# Shaping a nanobody against structural protein P5

The target is structural protein P5 from Gammaproteobacteria, possibly one domain of it: MLHKAKQYTNLPRGIRNNNPLNIRENAGTDYQWEGERIKDDDPEFEEFTNPVYGIRAGARVLASYRRRGVVTLGDIIATWAPPTENDTESYINGVAQATGLQPYNTVEPNHYPALIAAMIRHENGIQPYSMELIRTGVALA

The starting nanobody is: QLQLVESGGGLVQAGGSMRLSCAASRNIDKYFMGWHRQAPGKQRELVAKILGSYTKYADSVKGRFTISRDNTKNTVYLQMNSLKVEDTAVYYCAADFRQGPEEYWGQGTQVTVSS

Computed backbone of the complex, before any changes:
Amino acid sequence: MLHKAKQYTNLPRGIRNNNPLNIRENAGTDYQWEGERIKDDDPEFEEFTNPVYGIRAGARVLASYRRRGVVTLGDIIATWAPPTENDTESYINGVAQATGLQPYNTVEPNHYPALIAAMIRHENGIQPYSMELIRTGVALA
Amino acid sequence: QLQLVESGGGLVQAGGSMRLSCAASRNIDKYFMGWHRQAPGKQRELVAKILGSYTKYADSVKGRFTISRDNTKNTVYLQMNSLKVEDTAVYYCAADFRQGPEEYWGQGTQVTVSS
């Protein structure tokens, strides 16, 4: 970030929302994320007060996937970003390269920090967070 | 709340076919829709799931079962062919919110395959 005001207005939506994994609002639920902003300036995507809470939310969705049997890298990404709306193959390949996992490998919880970092880069075009922040968000999940 | 209503279960002879339906009370575009089953004394297992054109099947049903959806009716189907006695179970429709913790289940429909 080279200039505070201009940098914020040019940042990707997920980075501006402190929601770097682009967790969507679900109008049909009363579920409330820890660290969610009170004001809703983005009706489509969640907004957090701090990126650590956005990362935590992403880690909790990954944990939920695991409980639902979505455990391989390929299946996780295809669930997160299905082919009907995304270039899922490109996403899977990019995350596989960044994590060193194959699409058929089971993702264990200790893989989540590296996986989340790779997903953030894909979702936003940049990964601006320290791994310490990412590990902190994952640990809070 | 998203409500799911299954229909189409019943008694069928081995080798036969049956189609299950799951009607959702609202738009399901952001949900993975799926079928799970639970045989007596066994754990519930995934049978098939669908989001858009993406599908996944349990190995035990590949080539025999087909999951599909009708977007205009918010309805998901499970076409079950070449049924076996081992397919006997209560079949549950499920909806899993794509990027969140929300999940919803129907009440289940009994499928009984007689030899």

The site combines two target loops, around Arg24 and Pro82, with helical residues including Arg68, Asp75 and Trp80. Each chain is numbered sequentially, without an antibody scheme. Every structure here is a computer model, and every outcome a prediction drawn from it rather than a measurement. Each design changes the best nanobody so far, called the parent.

## Design 1

Problem: Leu51 in the binder's CDR2 loop rests on target Pro82, and Pro101 in CDR3 on target Tyr31 and Trp33. What do Leu51Tyr and Pro101Val do?

Solution: The model finds binding far more likely, and this design becomes the parent. Tyr51 keeps its contact and adds a hydrogen bond to target Glu85, while Val101 meets target Tyr31, Arg60 and Ser64. Either the hydroxyl or the new packing could be responsible.

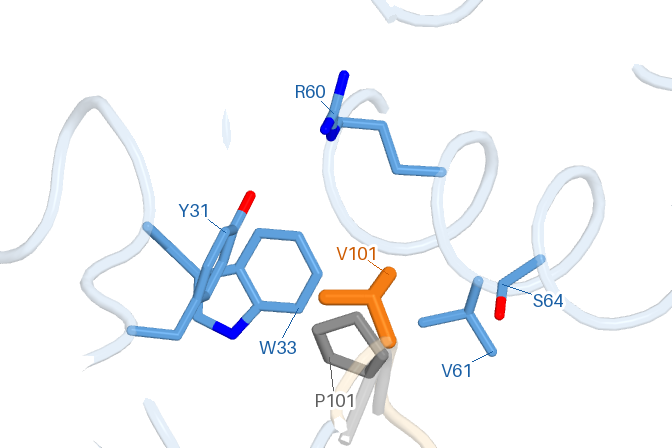
Pro101Val near target Tyr31, Trp33, Arg60 and Ser64, with the old side chain gray, the new orange and the target blue. Dashes in these pictures mark polar contacts in a single prediction; the text counts only contacts that most of the models share.

## Design 2

Problem: Binder Tyr54 touches target Pro82 and Pro83, while binder Gln99 hydrogen-bonds to the target's Trp80 backbone. How do Tyr54Trp and Gln99Val fare?

Solution: By the model, this design is less likely to bind, so the parent stays. Trp54 keeps only target Pro83. Val99 touches target Ile23 and Trp80, but its side chain cannot hydrogen-bond, a plausible cost.

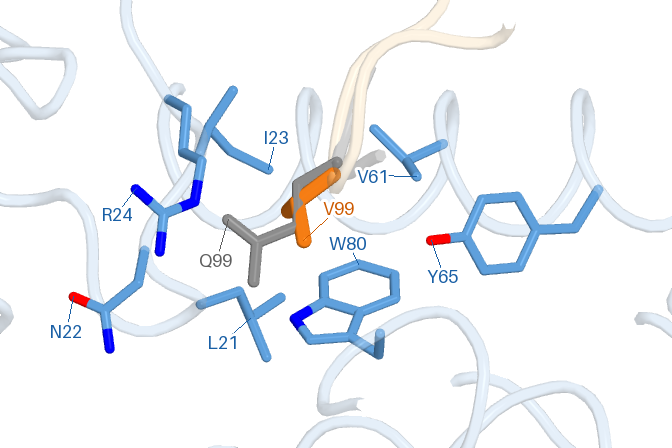
Gln99Val beside target Ile23, Arg24 and Trp80.

## Design 3

Problem: Asp96 in CDR3 forms a salt bridge with target Arg68. What follows from Asp96His?

Solution: Binding is predicted to be more likely, and the change is kept. His96 still lies against the arginine, though the salt bridge and a backbone hydrogen bond from binder Gly100 disappear. The contacts do not explain the gain.

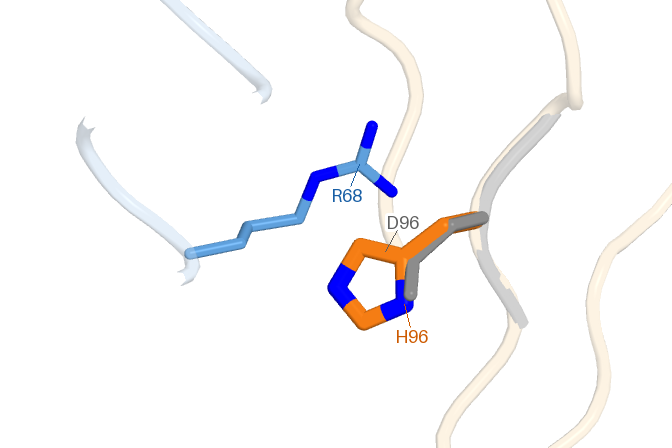
Asp96His beside target Arg68.

## Design 4

Problem: Binder Arg98 pairs with target Glu85 but sits near the like-charged target Arg24, and binder Gln99 bonds to target Trp80. What about Arg98Leu with Gln99Trp?

Solution: The model rates this design far less likely to bind. Leu98 retains target Pro82 without the salt bridge, and Trp99 keeps the backbone bond while touching target Arg24. Lost charge pairing or added bulk may outweigh any relief from repulsion.

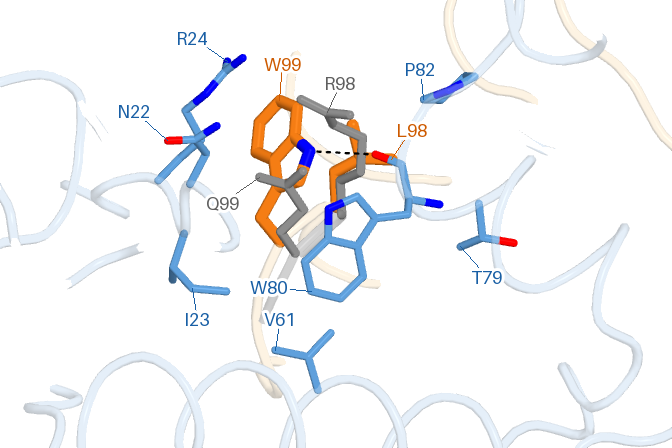
Arg98Leu and Gln99Trp among target Arg24, Trp80 and Pro82.

## Design 5

Problem: Binder Tyr51 and Arg98 both engage target Glu85, while binder Val101 nestles against target Tyr31, Trp33, Arg60 and Ser64. Where do Tyr51Arg, Arg98Asp and Val101Ser lead?

Solution: Predicted binding becomes far less likely. Arg51 bridges to target Glu85, but Asp98 puts a negative charge near that same acid, and Ser101 only grazes its patch. Repulsion and lost packing probably both matter.

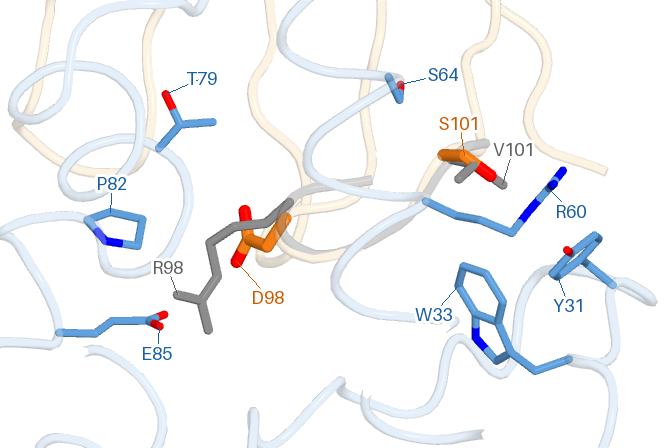
Arg98Asp and Val101Ser with target Trp33, Ser64, Pro82 and Glu85.

## Design 6

Problem: In CDR2, Lys49 skims target Val70 and Thr79, and Ser53 skims target Thr84; binder His96 leans on target Arg68. What comes of Lys49Thr, Ser53Arg and His96Asp?

Solution: This combination is far less likely to bind, by the model. Thr49 has no lasting contact, Arg53 remains marginal, and Asp96 restores its salt bridge. Undoing Design 3 probably contributes, though the CDR2 changes may too.

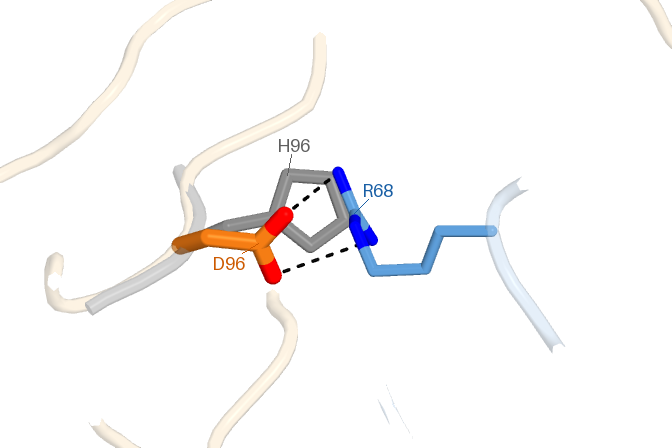
His96Asp beside target Arg68.

## Design 7

Problem: The binder's own Tyr31, in CDR1, hydrogen-bonds to target Asn26, while its Tyr54 and Gln99 meet target Pro83 and Trp80, respectively. How do Tyr31His, Tyr54Trp and Gln99Phe compare?

Solution: They make binding far less likely in the model. Trp54 adds target Ala78, but His31 hardly reaches the asparagine, and Phe99 trades target Trp80 for Arg24. The new packing may not repay two lost hydrogen bonds.

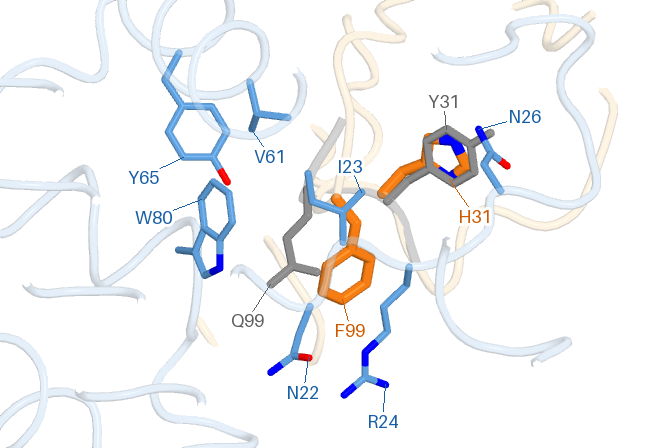
Gln99Phe and Tyr31His near target Arg24, Asn26 and Trp80.

## Design 8

Problem: Binder His96 touches target Arg68, and Glu102 in CDR3 hydrogen-bonds to target Asn26 and Thr29. What happens with His96Ser and Glu102Gly?

Solution: The modelled likelihood of binding falls. Ser96 hydrogen-bonds to the arginine, but Gly102 loses both bonds, and binder Phe97 slips off target Arg24 and Glu25. The glutamate may help position the loop.

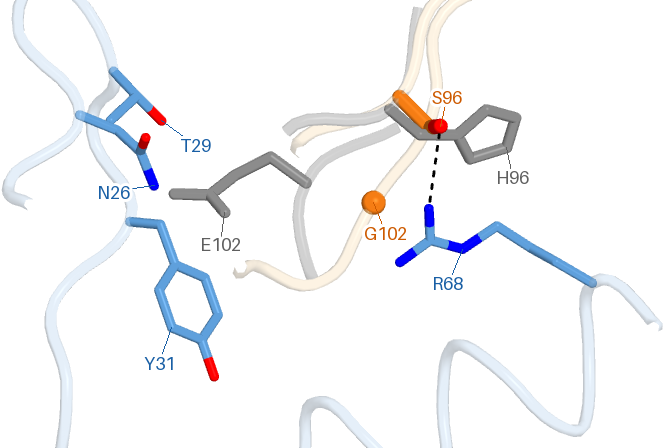
Glu102Gly and His96Ser with target Asn26, Thr29 and Arg68.

## Design 9

Problem: Binder Tyr31 bonds to target Asn26, and Phe97 in CDR3 lies across target Arg24, Glu25 and Asn26. What do Tyr31Leu and Phe97Gly bring?

Solution: The design is computed to be less likely to bind. Neither new residue holds a contact. Losing the broad aromatic face probably costs more than its CDR3 neighbours gain in new contacts, although the lost hydrogen bond could also matter.

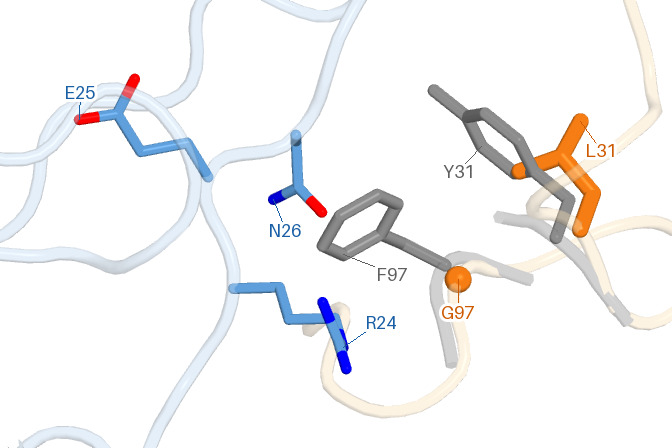
Phe97Gly and Tyr31Leu beside target Arg24, Glu25 and Asn26.

## Design 10

Problem: Binder His96 meets target Arg68, Val101 the patch around target Trp33, and Glu102 target Asn26 and Thr29. What if Val101Ile joins His96Ser and Glu102Gly?

Solution: Binding is less likely than for the parent, according to the model. Ser96 bonds to the arginine, Ile101 keeps most of the patch, and Gly102 loses contact. Binder Phe97 slips as in Design 8, suggesting a shared cause.

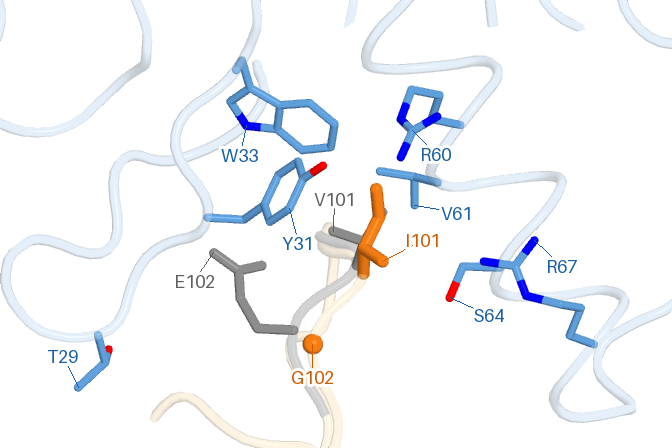
Val101Ile and Glu102Gly near target Thr29, Tyr31, Trp33 and Arg60.

## Design 11

Problem: Arg26 in CDR1 touches target Gly28, and binder Arg98 lies near target Arg24 and Glu85. How do Arg26His and Arg98Asp perform?

Solution: The model judges binding less likely. His26 lets go, and Asp98 bridges to target Arg24 while remaining close to target Glu85. Of these two opposite charges, the glutamate seems the more useful partner.

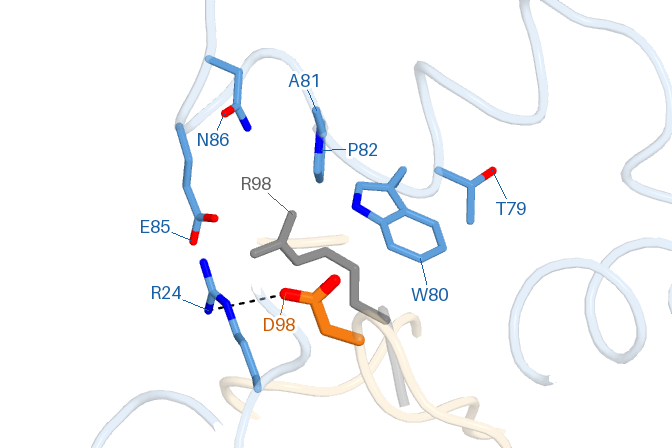
Arg98Asp with target Arg24, Pro82 and Glu85.

## Design 12

Problem: Binder His96 rests on target Arg68, and binder Arg98 on target Pro82, paired with Glu85. What results from His96Trp and Arg98Glu?

Solution: The predicted chance of binding drops sharply. Trp96 keeps its contact, but Glu98 leaves the proline and faces a like charge, while binder Lys56 loses its bridge to target Asp75. Charge reversal is again a suspect, though not isolated.

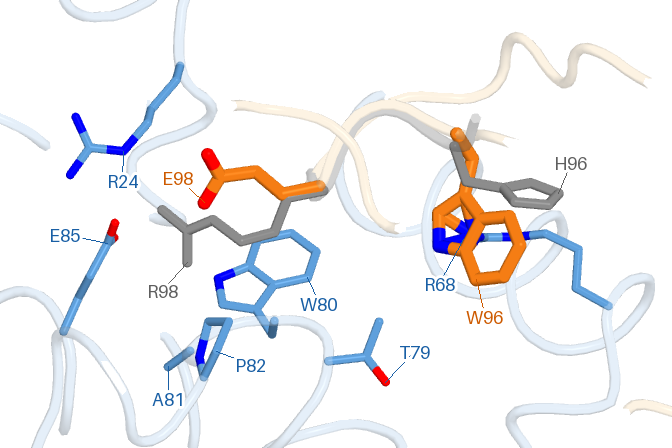
Arg98Glu and His96Trp among target Arg24, Arg68 and Glu85.

## Design 13

Problem: Binder Lys30, Tyr31 and Gln99 hydrogen-bond to the target's Glu25 backbone, Asn26 and Trp80 backbone, respectively. What do Lys30Arg, Tyr31Asp and Gln99His do?

Solution: This design is more likely to bind, by the model, and becomes the parent. Arg30 preserves its bond, while Asp31 loses contact. His99 fits against target Ile23, Arg24 and Trp80, hydrogen-bonding to the last two. A compact ring that both donates and accepts hydrogen bonds plausibly suits this pocket, but the three changes share the credit.

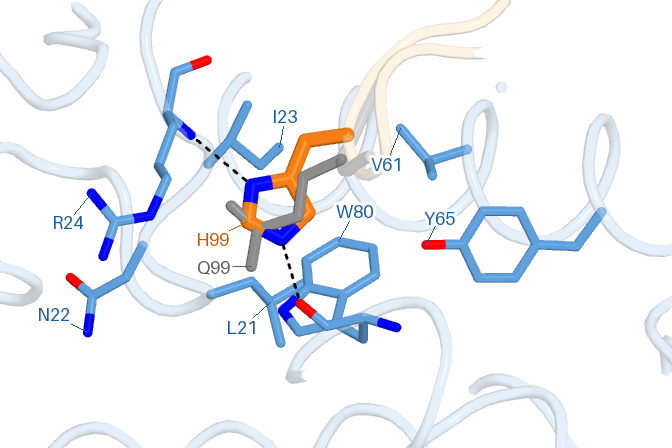
Gln99His among target Ile23, Arg24 and Trp80.

## Design 14

Problem: Binder Arg26 now grazes target Gly28; in CDR2, Tyr54 covers target Pro83 and Lys56 pairs with target Asp75. What about Arg26Gln, Tyr54Leu and Lys56Tyr?

Solution: Binding becomes far less likely in the prediction. Gln26 gains a bond to the glycine's backbone and Leu54 keeps the proline, but Tyr56 finds no stable partner. The missing salt bridge may be responsible, along with a hydrogen bond lost between binder His99 and target Trp80.

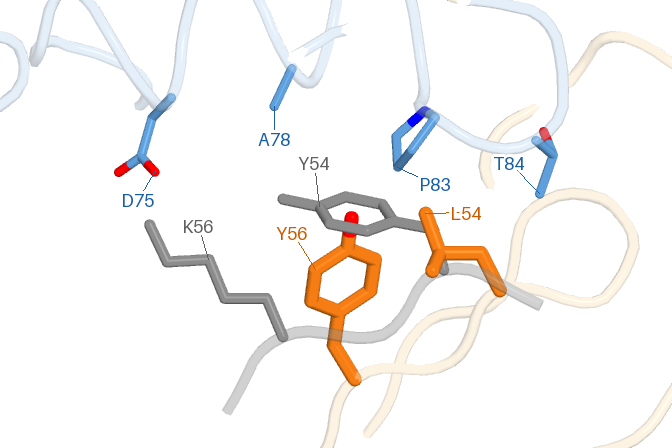
Tyr54Leu and Lys56Tyr near target Asp75 and Pro83.

## Design 15

Problem: Binder His96 hydrogen-bonds to target Arg68, and His99 to target Arg24 and Trp80, while binder Val101 occupies the patch around target Trp33. Where do His96Glu, His99Met and Val101Leu lead?

Solution: By the model, they leave the nanobody far less likely to bind. Glu96 forms a salt bridge, Leu101 retains most contacts, and Met99 fills its pocket without hydrogen bonds. Those lost bonds, or the return of an acid at 96, could explain it.

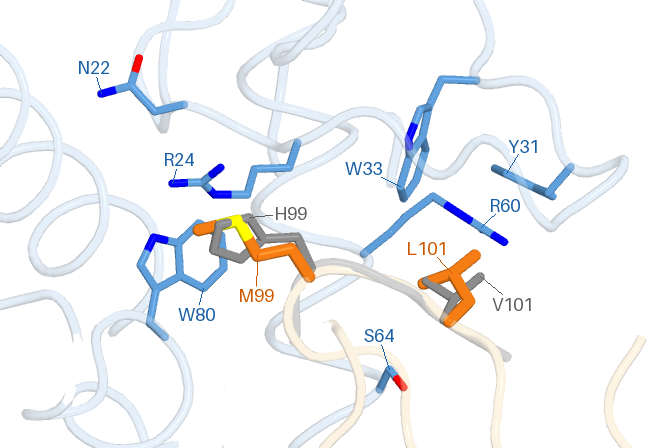
His99Met and Val101Leu with target Arg24, Tyr31, Trp33 and Trp80.

## Design 16

Problem: Binder Val101 touches target Tyr31, Trp33, Arg60, Val61 and Ser64. What does Val101Leu do alone?

Solution: The modelled likelihood of binding is about unchanged, and the parent stays. Leu101 keeps every partner but the serine, so the patch apparently accepts either aliphatic side chain. This points to the other two changes in Design 15.

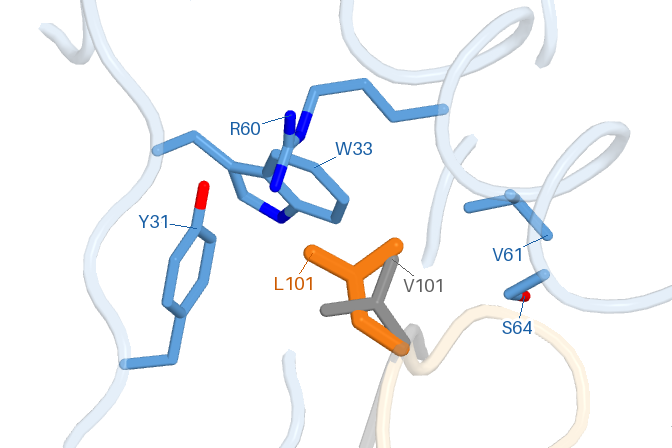
Val101Leu against target Tyr31, Trp33, Arg60 and Val61.

## Design 17

Problem: Binder Phe97 spans target Arg24, Glu25 and Asn26. What follows when Phe97Tyr adds a hydroxyl?

Solution: The model considers this design less likely to bind. Tyr97 hydrogen-bonds to the backbones of target Arg24 and Glu25 but no longer packs against the latter. Perhaps the new bonds do not repay stripping water from the hydroxyl.

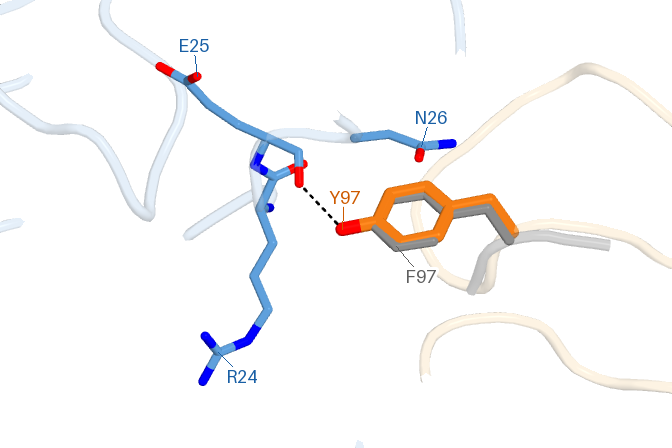
Phe97Tyr beside target Arg24, Glu25 and Asn26.

## Design 18

Problem: Binder His96 both leans on and hydrogen-bonds to target Arg68. How does His96Ser fare alone?

Solution: It is predicted to be about as likely to bind, so histidine stays. Ser96 keeps a hydrogen bond without the packing, suggesting that the ring is dispensable. That implicates Glu102Gly in Designs 8 and 10, although their parent differs.

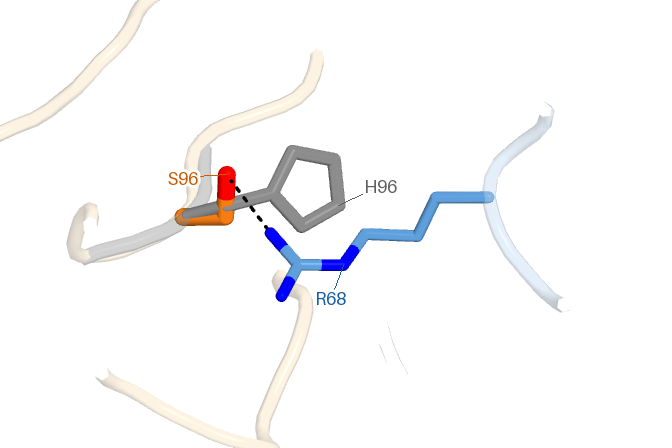
His96Ser beside target Arg68.

## What this target wants

The best overall is Design 13, carrying Lys30Arg, Tyr31Asp, Leu51Tyr, Asp96His, Gln99His and Pro101Val. The model is confident in its interface and rates it far more likely to bind than the start.

Its sequence is: QLQLVESGGGLVQAGGSMRLSCAASRNIDRDFMGWHRQAPGKQRELVAKIYGSYTKYADSVKGRFTISRDNTKNTVYLQMNSLKVEDTAVYYCAAHFRHGVEEYWGQGTQVTVSS

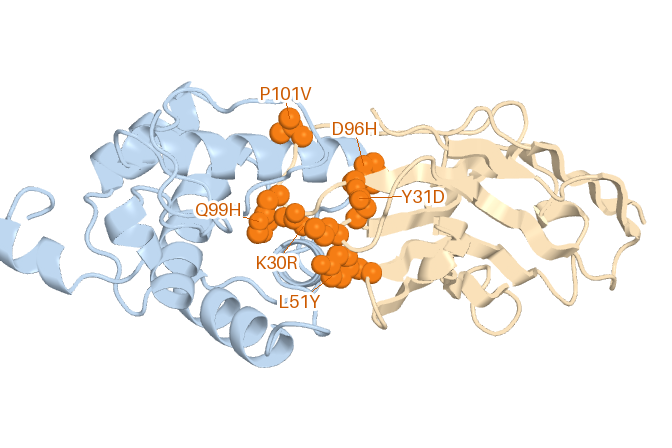
The final complex, with the target pale blue, the binder pale orange and side chains that differ from the start as orange spheres.

The predictions favor an interface centred on CDR3: phenylalanine at 97 across the target's Arg24 loop, arginine at 98 facing target Glu85, and a compact hydrogen-bonding residue such as histidine at 99. They also favor histidine or serine at 96, valine or leucine at 101, and glutamate at 102. In CDR2, the preferred design places Tyr51 against target Glu85 and Lys56 against target Asp75.

They disfavor an acid at 96 and tyrosine at 97, despite the polar contacts each offers. With less certainty, because the changes come in groups, they also argue against acids at 98, hydrophobic replacements at 99, and glycine at 97 or 102.